A lone tryptophan sat among the methionines and other nonpolar side chains of the binding site, with charged residues toward the margins. The site belonged to the target, an archaeal AraC effector-binding domain-containing protein, and the starting binder was a 67-residue minibinder that met it with two helices.

Target sequence: MEEITIVNVPPQQVVGKQKTGNYSLIPELLMQLAEYIMENNIAFAGMPTFVCHETSPECVKEANEKGTALVEVAWPVSGTVTGSGDIQVYTLPGGKMVRTVHRGPYETCEPTYLALFSWIEAHKLKISGFIREIFPNDPREVKPEEIITEILVPVE

Starting binder sequence: QNARDRRRKERNKRILRWAFDTLKFGFRAFFRRYFGSDDDDDDDDFDEAMRKFDEEAEEFLDRFFGQ

A model of the two together, with the target as the first chain:
Amino acid sequence: MEEITIVNVPPQQVVGKQKTGNYSLIPELLMQLAEYIMENNIAFAGMPTFVCHETSPECVKEANEKGTALVEVAWPVSGTVTGSGDIQVYTLPGGKMVRTVHRGPYETCEPTYLALFSWIEAHKLKISGFIREIFPNDPREVKPEEIITEILVPVE
Amino acid sequence: QNARDRRRKERNKRILRWAFDTLKFGFRAFFRRYFGSDDDDDDDDFDEAMRKFDEEAEEFLDRFFGQ
Repeated sequence: MEEITIVNVPPQQVVGKQKTGNYSLIPELLMQLAEYIMENNIAFAGMPTFVCHETSPECVKEANEKGTALVEVAWPVSGTVTGSGDIQVYTLPGGKMVRTVHRGPYETCEPTYLALFSWIEAHKLKISGFIREIFPNDPREVKPEEIITEILVPVE
Repeated sequence: QNARDRRRKERNKRILRWAFDTLKFGFRAFFRRYFGSDDDDDDDDFDEAMRKFDEEAEEFLDRFFGQ
């Protein structure tokens, strides 16, 4: 049974990179972060996160078409870490978040998001930051209906 | 030390492959949600981007974990 719950998430140290362009940049940024982490013997602390700065589907589409999206990829790391050039070390904020789990192919996630936002509105909560998706299992290693997407929405 | 290093390498390889798989499947879903279905030209660009990503991912894994 999928439950929508409120959790307190600790802040998370990441290495990240931003670039203006279209969303086809995401693989490049991910690879550049992976290379930096491996070359510097940095310890992975989780799976990477895509941070979407465009605030609506219309904004996403327009920014991608014009090459004006602010594309950001961030990868959790542990230990003492320093950045270099365009690769920065920073903290993804923690705090109170509404949490739910989507089970199934990633392309079937819209009803889960609609239920999540309806729940947040019904409980008089206000979204206070960027939504995060966490991918606890490898989509290649499970049946499509068993793919897990954990969704965290910061609220106040 | 040597056994610890081998386990760390294997864990890193699994994490990286996992991340690449997640991006590949997630990026396809993202692209279809916002840009897909009605424009064949966009599908060609996406397919080429994913082909390039697959090549780069395999080269990356070979560089750090191959012989």

All structures and binding outcomes described here were computed, and none was measured. Each design was made from the template, meaning the best binder up to that point.

## Design 1: position 65

The first design had lysine in place of Phe65, a second-helix residue that rested on the target's Met38. Predicted binding was greatly reduced. No reliable bound arrangement emerged, perhaps because a charged side chain made a poor partner for methionine.

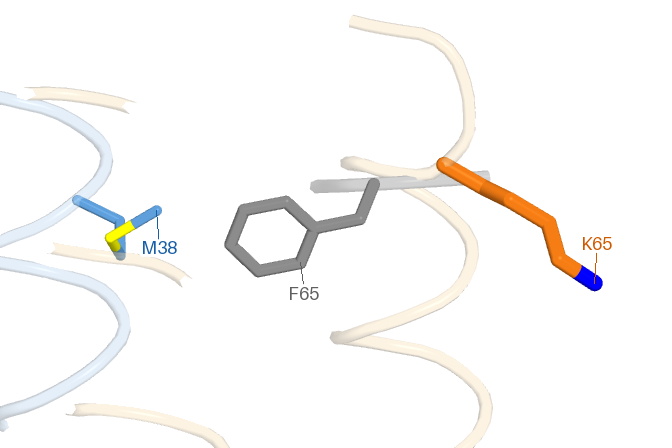
Lysine in place of Phe65 near target Met38, with the old side chain gray, the new one orange and target residues blue. Each close-up shows one of several predicted models, with close polar atoms joined by dashes; the discussion ignores those that don't recur across predictions.

## Design 2: position 15

Tyrosine in place of Ile15 altered a first-helix contact with target Phe44. Predicted binding improved, and this became the template. The tyrosine kept Phe44, reached target Met47 and hydrogen-bonded to the backbone of Gly46, so the larger side chain probably covered this loop more fully.

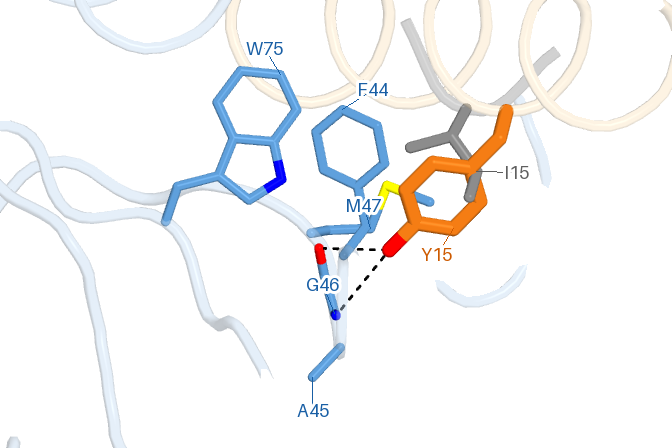
Tyrosine in place of Ile15, with target Phe44, Gly46, Met47 and Trp75.

## Design 3: position 63

Glutamate went in place of Arg63, which formed salt bridges with target Glu35 and Glu39. The calculation strongly disfavored it. Both bridges vanished, and the new negative charge was probably repelled by the acidic pair.

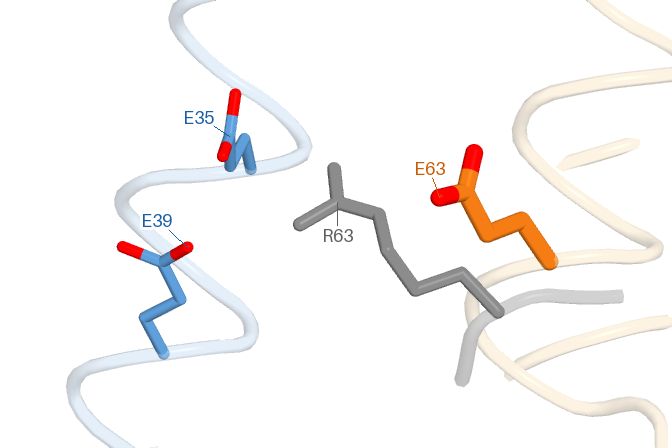
Glutamate in place of Arg63, with target Glu35 and Glu39.

## Design 4: position 63

Leucine in place of Arg63 offered those two target glutamates an uncharged neighbor. It was predicted to be very damaging. Leucine made no lasting contact, suggesting that losing the positive partner was costly even without repulsion.

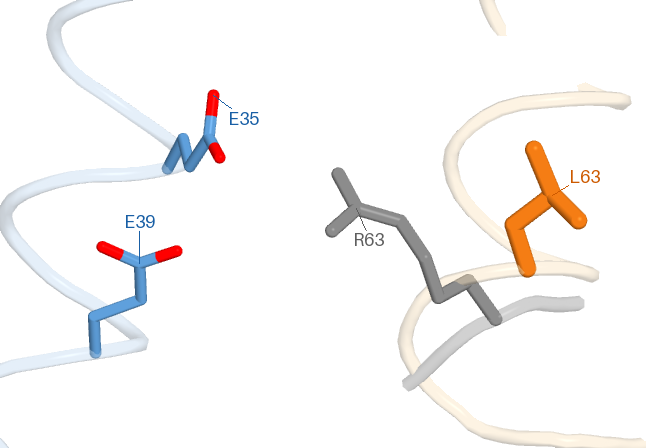
Leucine in place of Arg63, with target Glu35 and Glu39.

## Design 5: positions 23 and 62

Methionine in place of Leu23 came with glutamate in place of Asp62. The leucine touched target Ile26, Leu30, Pro48 and Thr49, while the aspartate had no regular partner. The calculation favored the pair, and both were carried forward. Met23 gave up Ile26 but reached target Phe50 and Val73, while Glu62 stayed off the interface. A flexible chain may have fitted this nonpolar pocket better, though neither mutation was tried alone.

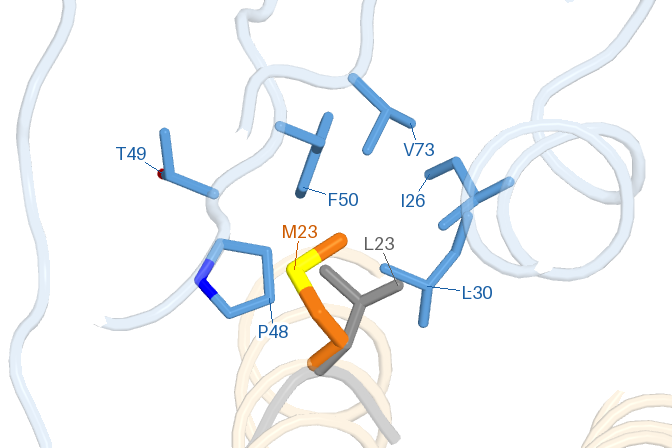
Methionine in place of Leu23, with target Ile26, Leu30, Pro48, Thr49, Phe50 and Val73.

## Design 6: positions 30 and 35

This design put tyrosine in place of Phe30 and threonine in place of Phe35. On the target, Phe30 met Tyr23, Phe50, Cys52 and Val60, and Phe35 met Val60, Lys61 and Asn64. Predicted binding was sharply reduced, and the binder could not be placed with confidence. Burying a hydroxyl, losing a ring, or both might have been responsible.

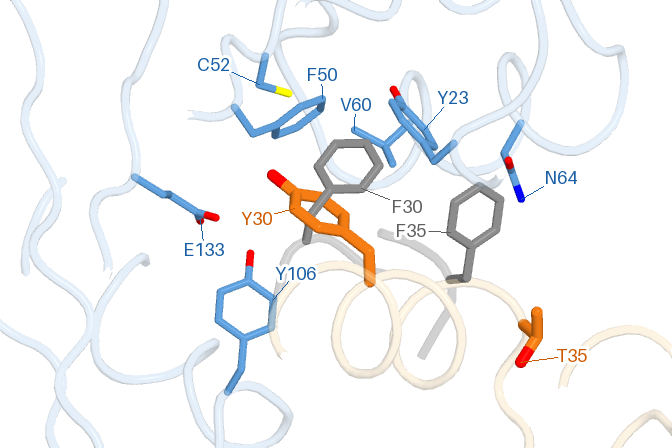
Tyrosine in place of Phe30 and threonine in place of Phe35, with target Tyr23, Phe50, Cys52, Val60 and Asn64.

## Design 7: positions 15 and 34

Phenylalanine in place of Tyr15 accompanied valine in place of Tyr34. Tyr15 lay on target Phe44 and Met47 and hydrogen-bonded to Gly46 and Trp75; Tyr34 touched target Pro57 and Val60. Predicted binding was essentially unchanged, and the template stayed. Phe15 lay against Phe44, Met47 and Trp75, while Val34 kept only Val60. The ring at position 15 thus seemed more important than its hydrogen bonds, although the two mutations could have offset each other.

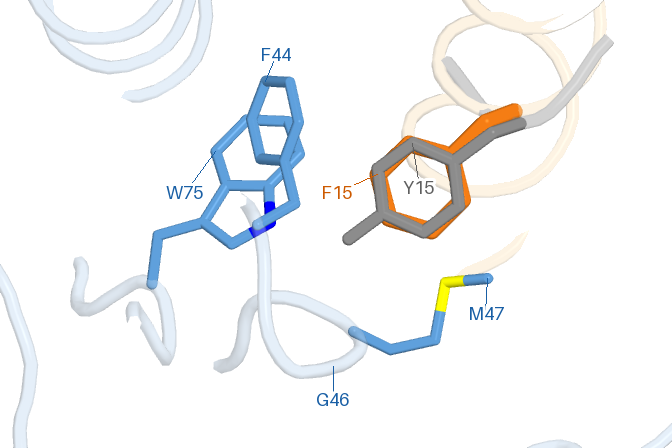
Phenylalanine in place of Tyr15, with target Phe44, Gly46, Met47 and Trp75.

## Design 8: position 20

Proline went in place of Phe20, whose ring sat among target Leu30, Met31, Ala34 and Trp75. The mutation was predicted to be severely damaging, and no dependable complex was modelled. Proline lacks a backbone amide hydrogen, so it probably disturbed the helix as well as removing the ring.

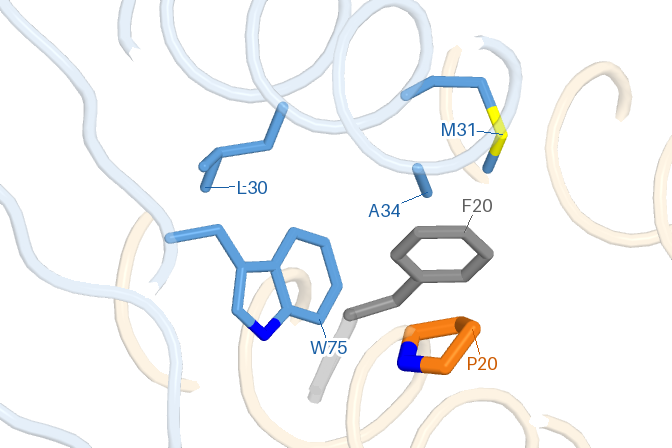
Proline in place of Phe20, with target Leu30, Met31, Ala34 and Trp75.

## Design 9: position 20

Isoleucine in place of Phe20 presented a branched side chain to the same patch. Predicted binding was reduced. Only the contact with target Met31 survived, suggesting that the position needed reach as well as nonpolar character.

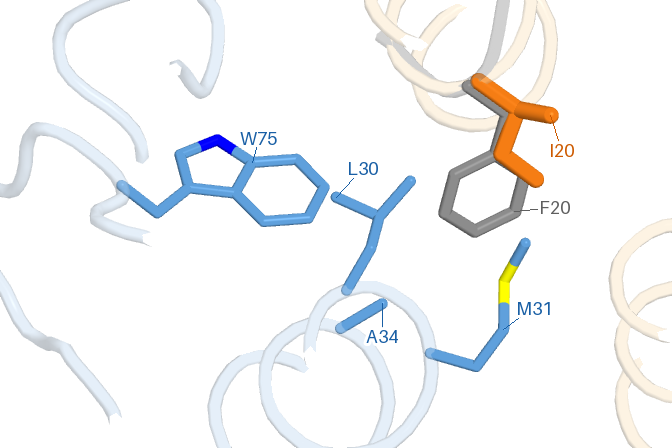
Isoleucine in place of Phe20, with target Leu30, Met31, Ala34 and Trp75.

## Design 10: positions 38 and 65

The binder received glutamate in place of Asp38, which had no persistent target contact, and leucine in place of Phe65, which touched target Met38. The calculation disfavored the combination. Neither new residue held a contact. Leucine may have been too short to reach Met38, though its effect was not isolated.

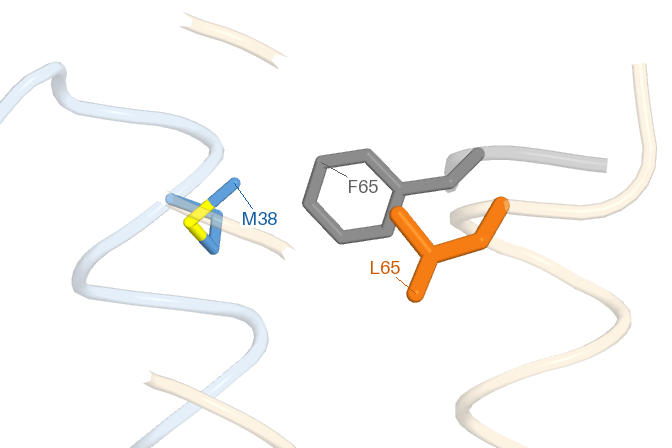
Leucine in place of Phe65, with target Met38.

## Design 11: position 19

Methionine in place of Ala19 enlarged a residue lying against target Pro48 and Trp75. Predicted binding was greatly reduced. Met19 traded Pro48 for target Leu30, and the binder's Met23 lost target Thr49, Phe50 and Val73. The added bulk probably crowded its neighbor out of position.

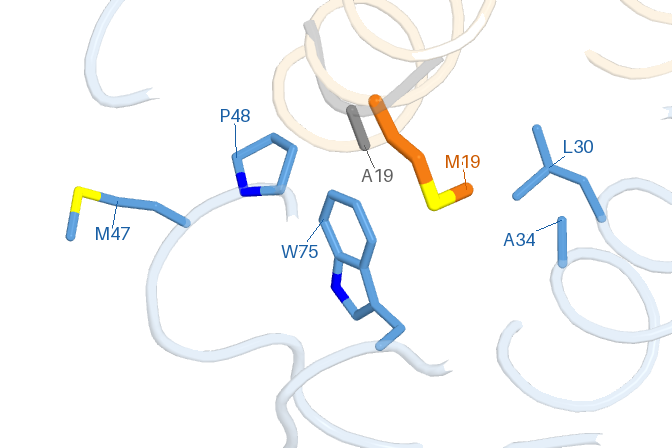
Methionine in place of Ala19, with target Leu30, Pro48 and Trp75.

## Design 12: positions 20 and 65

Methionine went in place of both Phe20, on the target patch around Leu30 and Trp75, and Phe65, on target Met38. Together they were predicted to be damaging. Met20 kept Leu30 and Met31 but missed Ala34 and Trp75, and Met65 found no stable partner. Either lost ring could have explained the result.

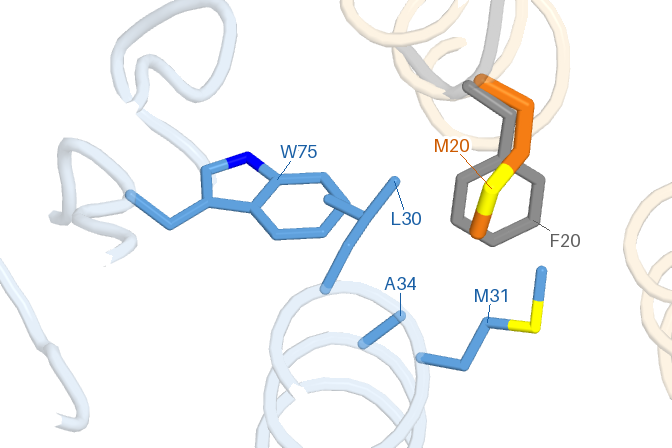
Methionine in place of Phe20, with target Leu30, Met31, Ala34 and Trp75.

## Design 13: positions 15 and 16

Serine in place of Tyr15 was paired with lysine in place of Leu16. Between them, the old residues covered target Met38, Phe44, Met47 and Trp75. The calculation heavily disfavored this design and gave no trustworthy complex. A small polar residue and a charged one were presumably ill suited to so oily a surface, though their effects could not be separated.

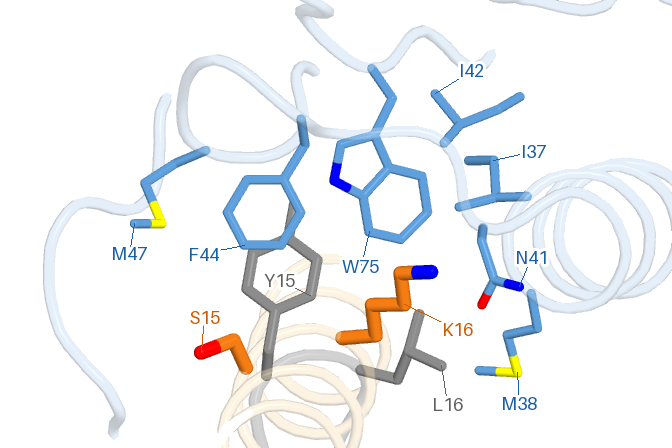
Serine in place of Tyr15 and lysine in place of Leu16, with target Met38, Phe44, Met47 and Trp75.

## Design 14: position 56

Aspartate in place of Glu56 shortened a side chain touching target Met31. The mutation was predicted to be advantageous and entered the template. Asp56 still touched Met31. Elsewhere, binder Arg63 regained a salt bridge to target Glu39 while other contacts lapsed, leaving no clear explanation for the gain.

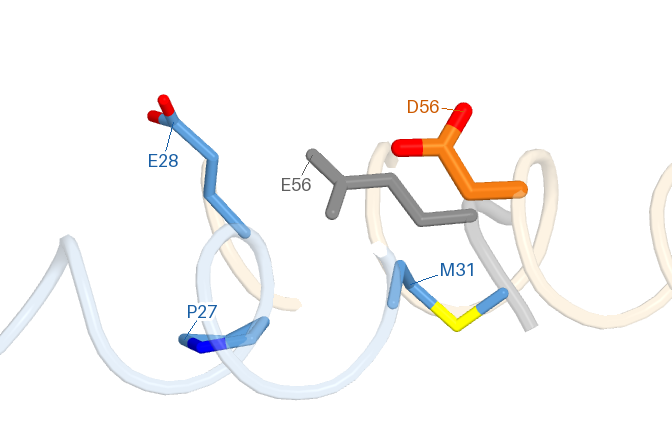
Aspartate in place of Glu56, with target Pro27, Glu28 and Met31.

## Design 15: position 9

Alanine went in place of Lys9, which made no sustained target contact. It was predicted to be tolerated, with no gain, and was not kept. Alanine also made no contact, consistent with a position outside the interface.

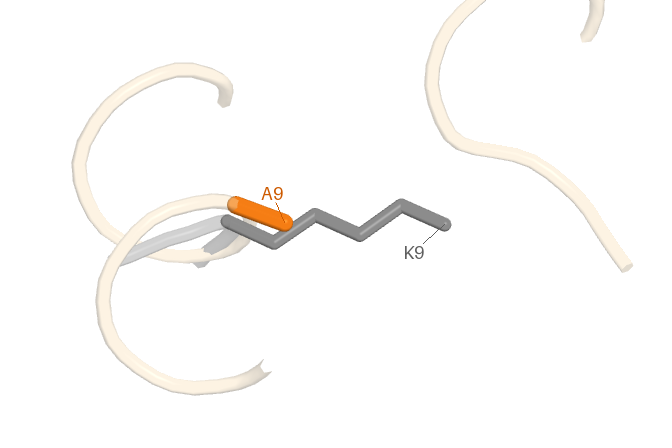
Alanine in place of Lys9, with no target residue near enough to draw.

## Design 16: positions 31 and 49

Tryptophan in place of Phe31 joined isoleucine in place of Ala49. The phenylalanine grazed target Asn64, and the alanine rested on target Ser24. Predicted binding improved, and both mutations passed into the template. Their partners stayed the same, while binder Thr22 regained target Met47 and Arg63 its bridge to Glu35. Larger side chains may have settled the helices differently, but neither could be credited alone.

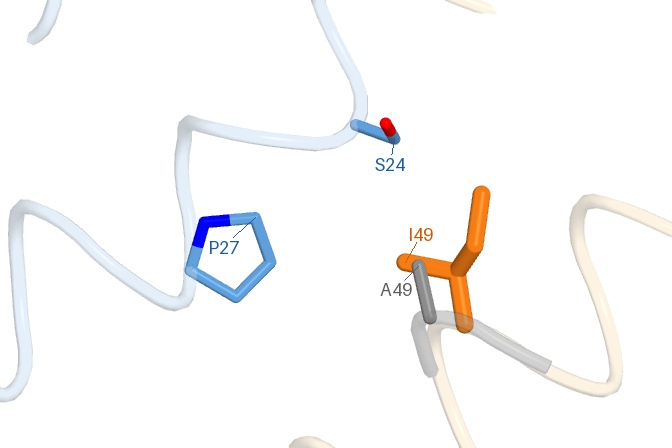
Isoleucine in place of Ala49, with target Ser24 and Pro27.

## Design 17: position 30

Isoleucine went in place of Phe30, which nestled among target Tyr23, Phe50, Cys52 and Val60. A large reduction in predicted binding followed. Isoleucine reached only Phe50, suggesting that this pocket needed the broad ring.

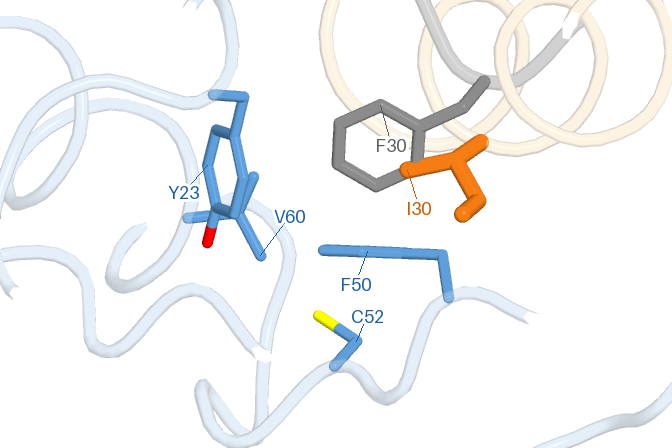
Isoleucine in place of Phe30, with target Tyr23, Phe50, Cys52 and Val60.

## What the predictions favored

Design 16 was the best overall, with predicted binding greatly improved over the start. It carried Tyr15, Met23, Trp31, Ile49, Asp56 and Glu62.

Final binder sequence: QNARDRRRKERNKRYLRWAFDTMKFGFRAFWRRYFGSDDDDDDDDFDEIMRKFDEDAEEFLERFFGQ

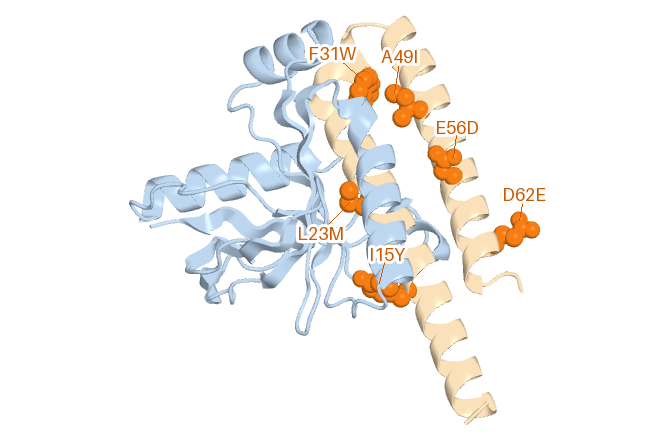
The final complex, with the target pale blue, the binder pale orange and side chains that differ from the start as orange spheres.

The predictions favored a closely fitted nonpolar face on the binder's first helix. Around target Trp75, that meant an aromatic ring at position 15, a small residue at 19 and phenylalanine at 20, probably with a nonpolar residue at 16. Near target Phe50, they favored phenylalanine at 30 and, on the evidence of a paired mutation, methionine at 23. On the second helix, they favored arginine at 63 facing target Glu35 and Glu39, and phenylalanine at 65 against target Met38.

The changes to avoid, by these calculations, were charges on the nonpolar patches, bulk at position 19, proline within the binding helix, loss of the positive charge at 63, and nonaromatic substitutes for the rings at 20, 30 and 65.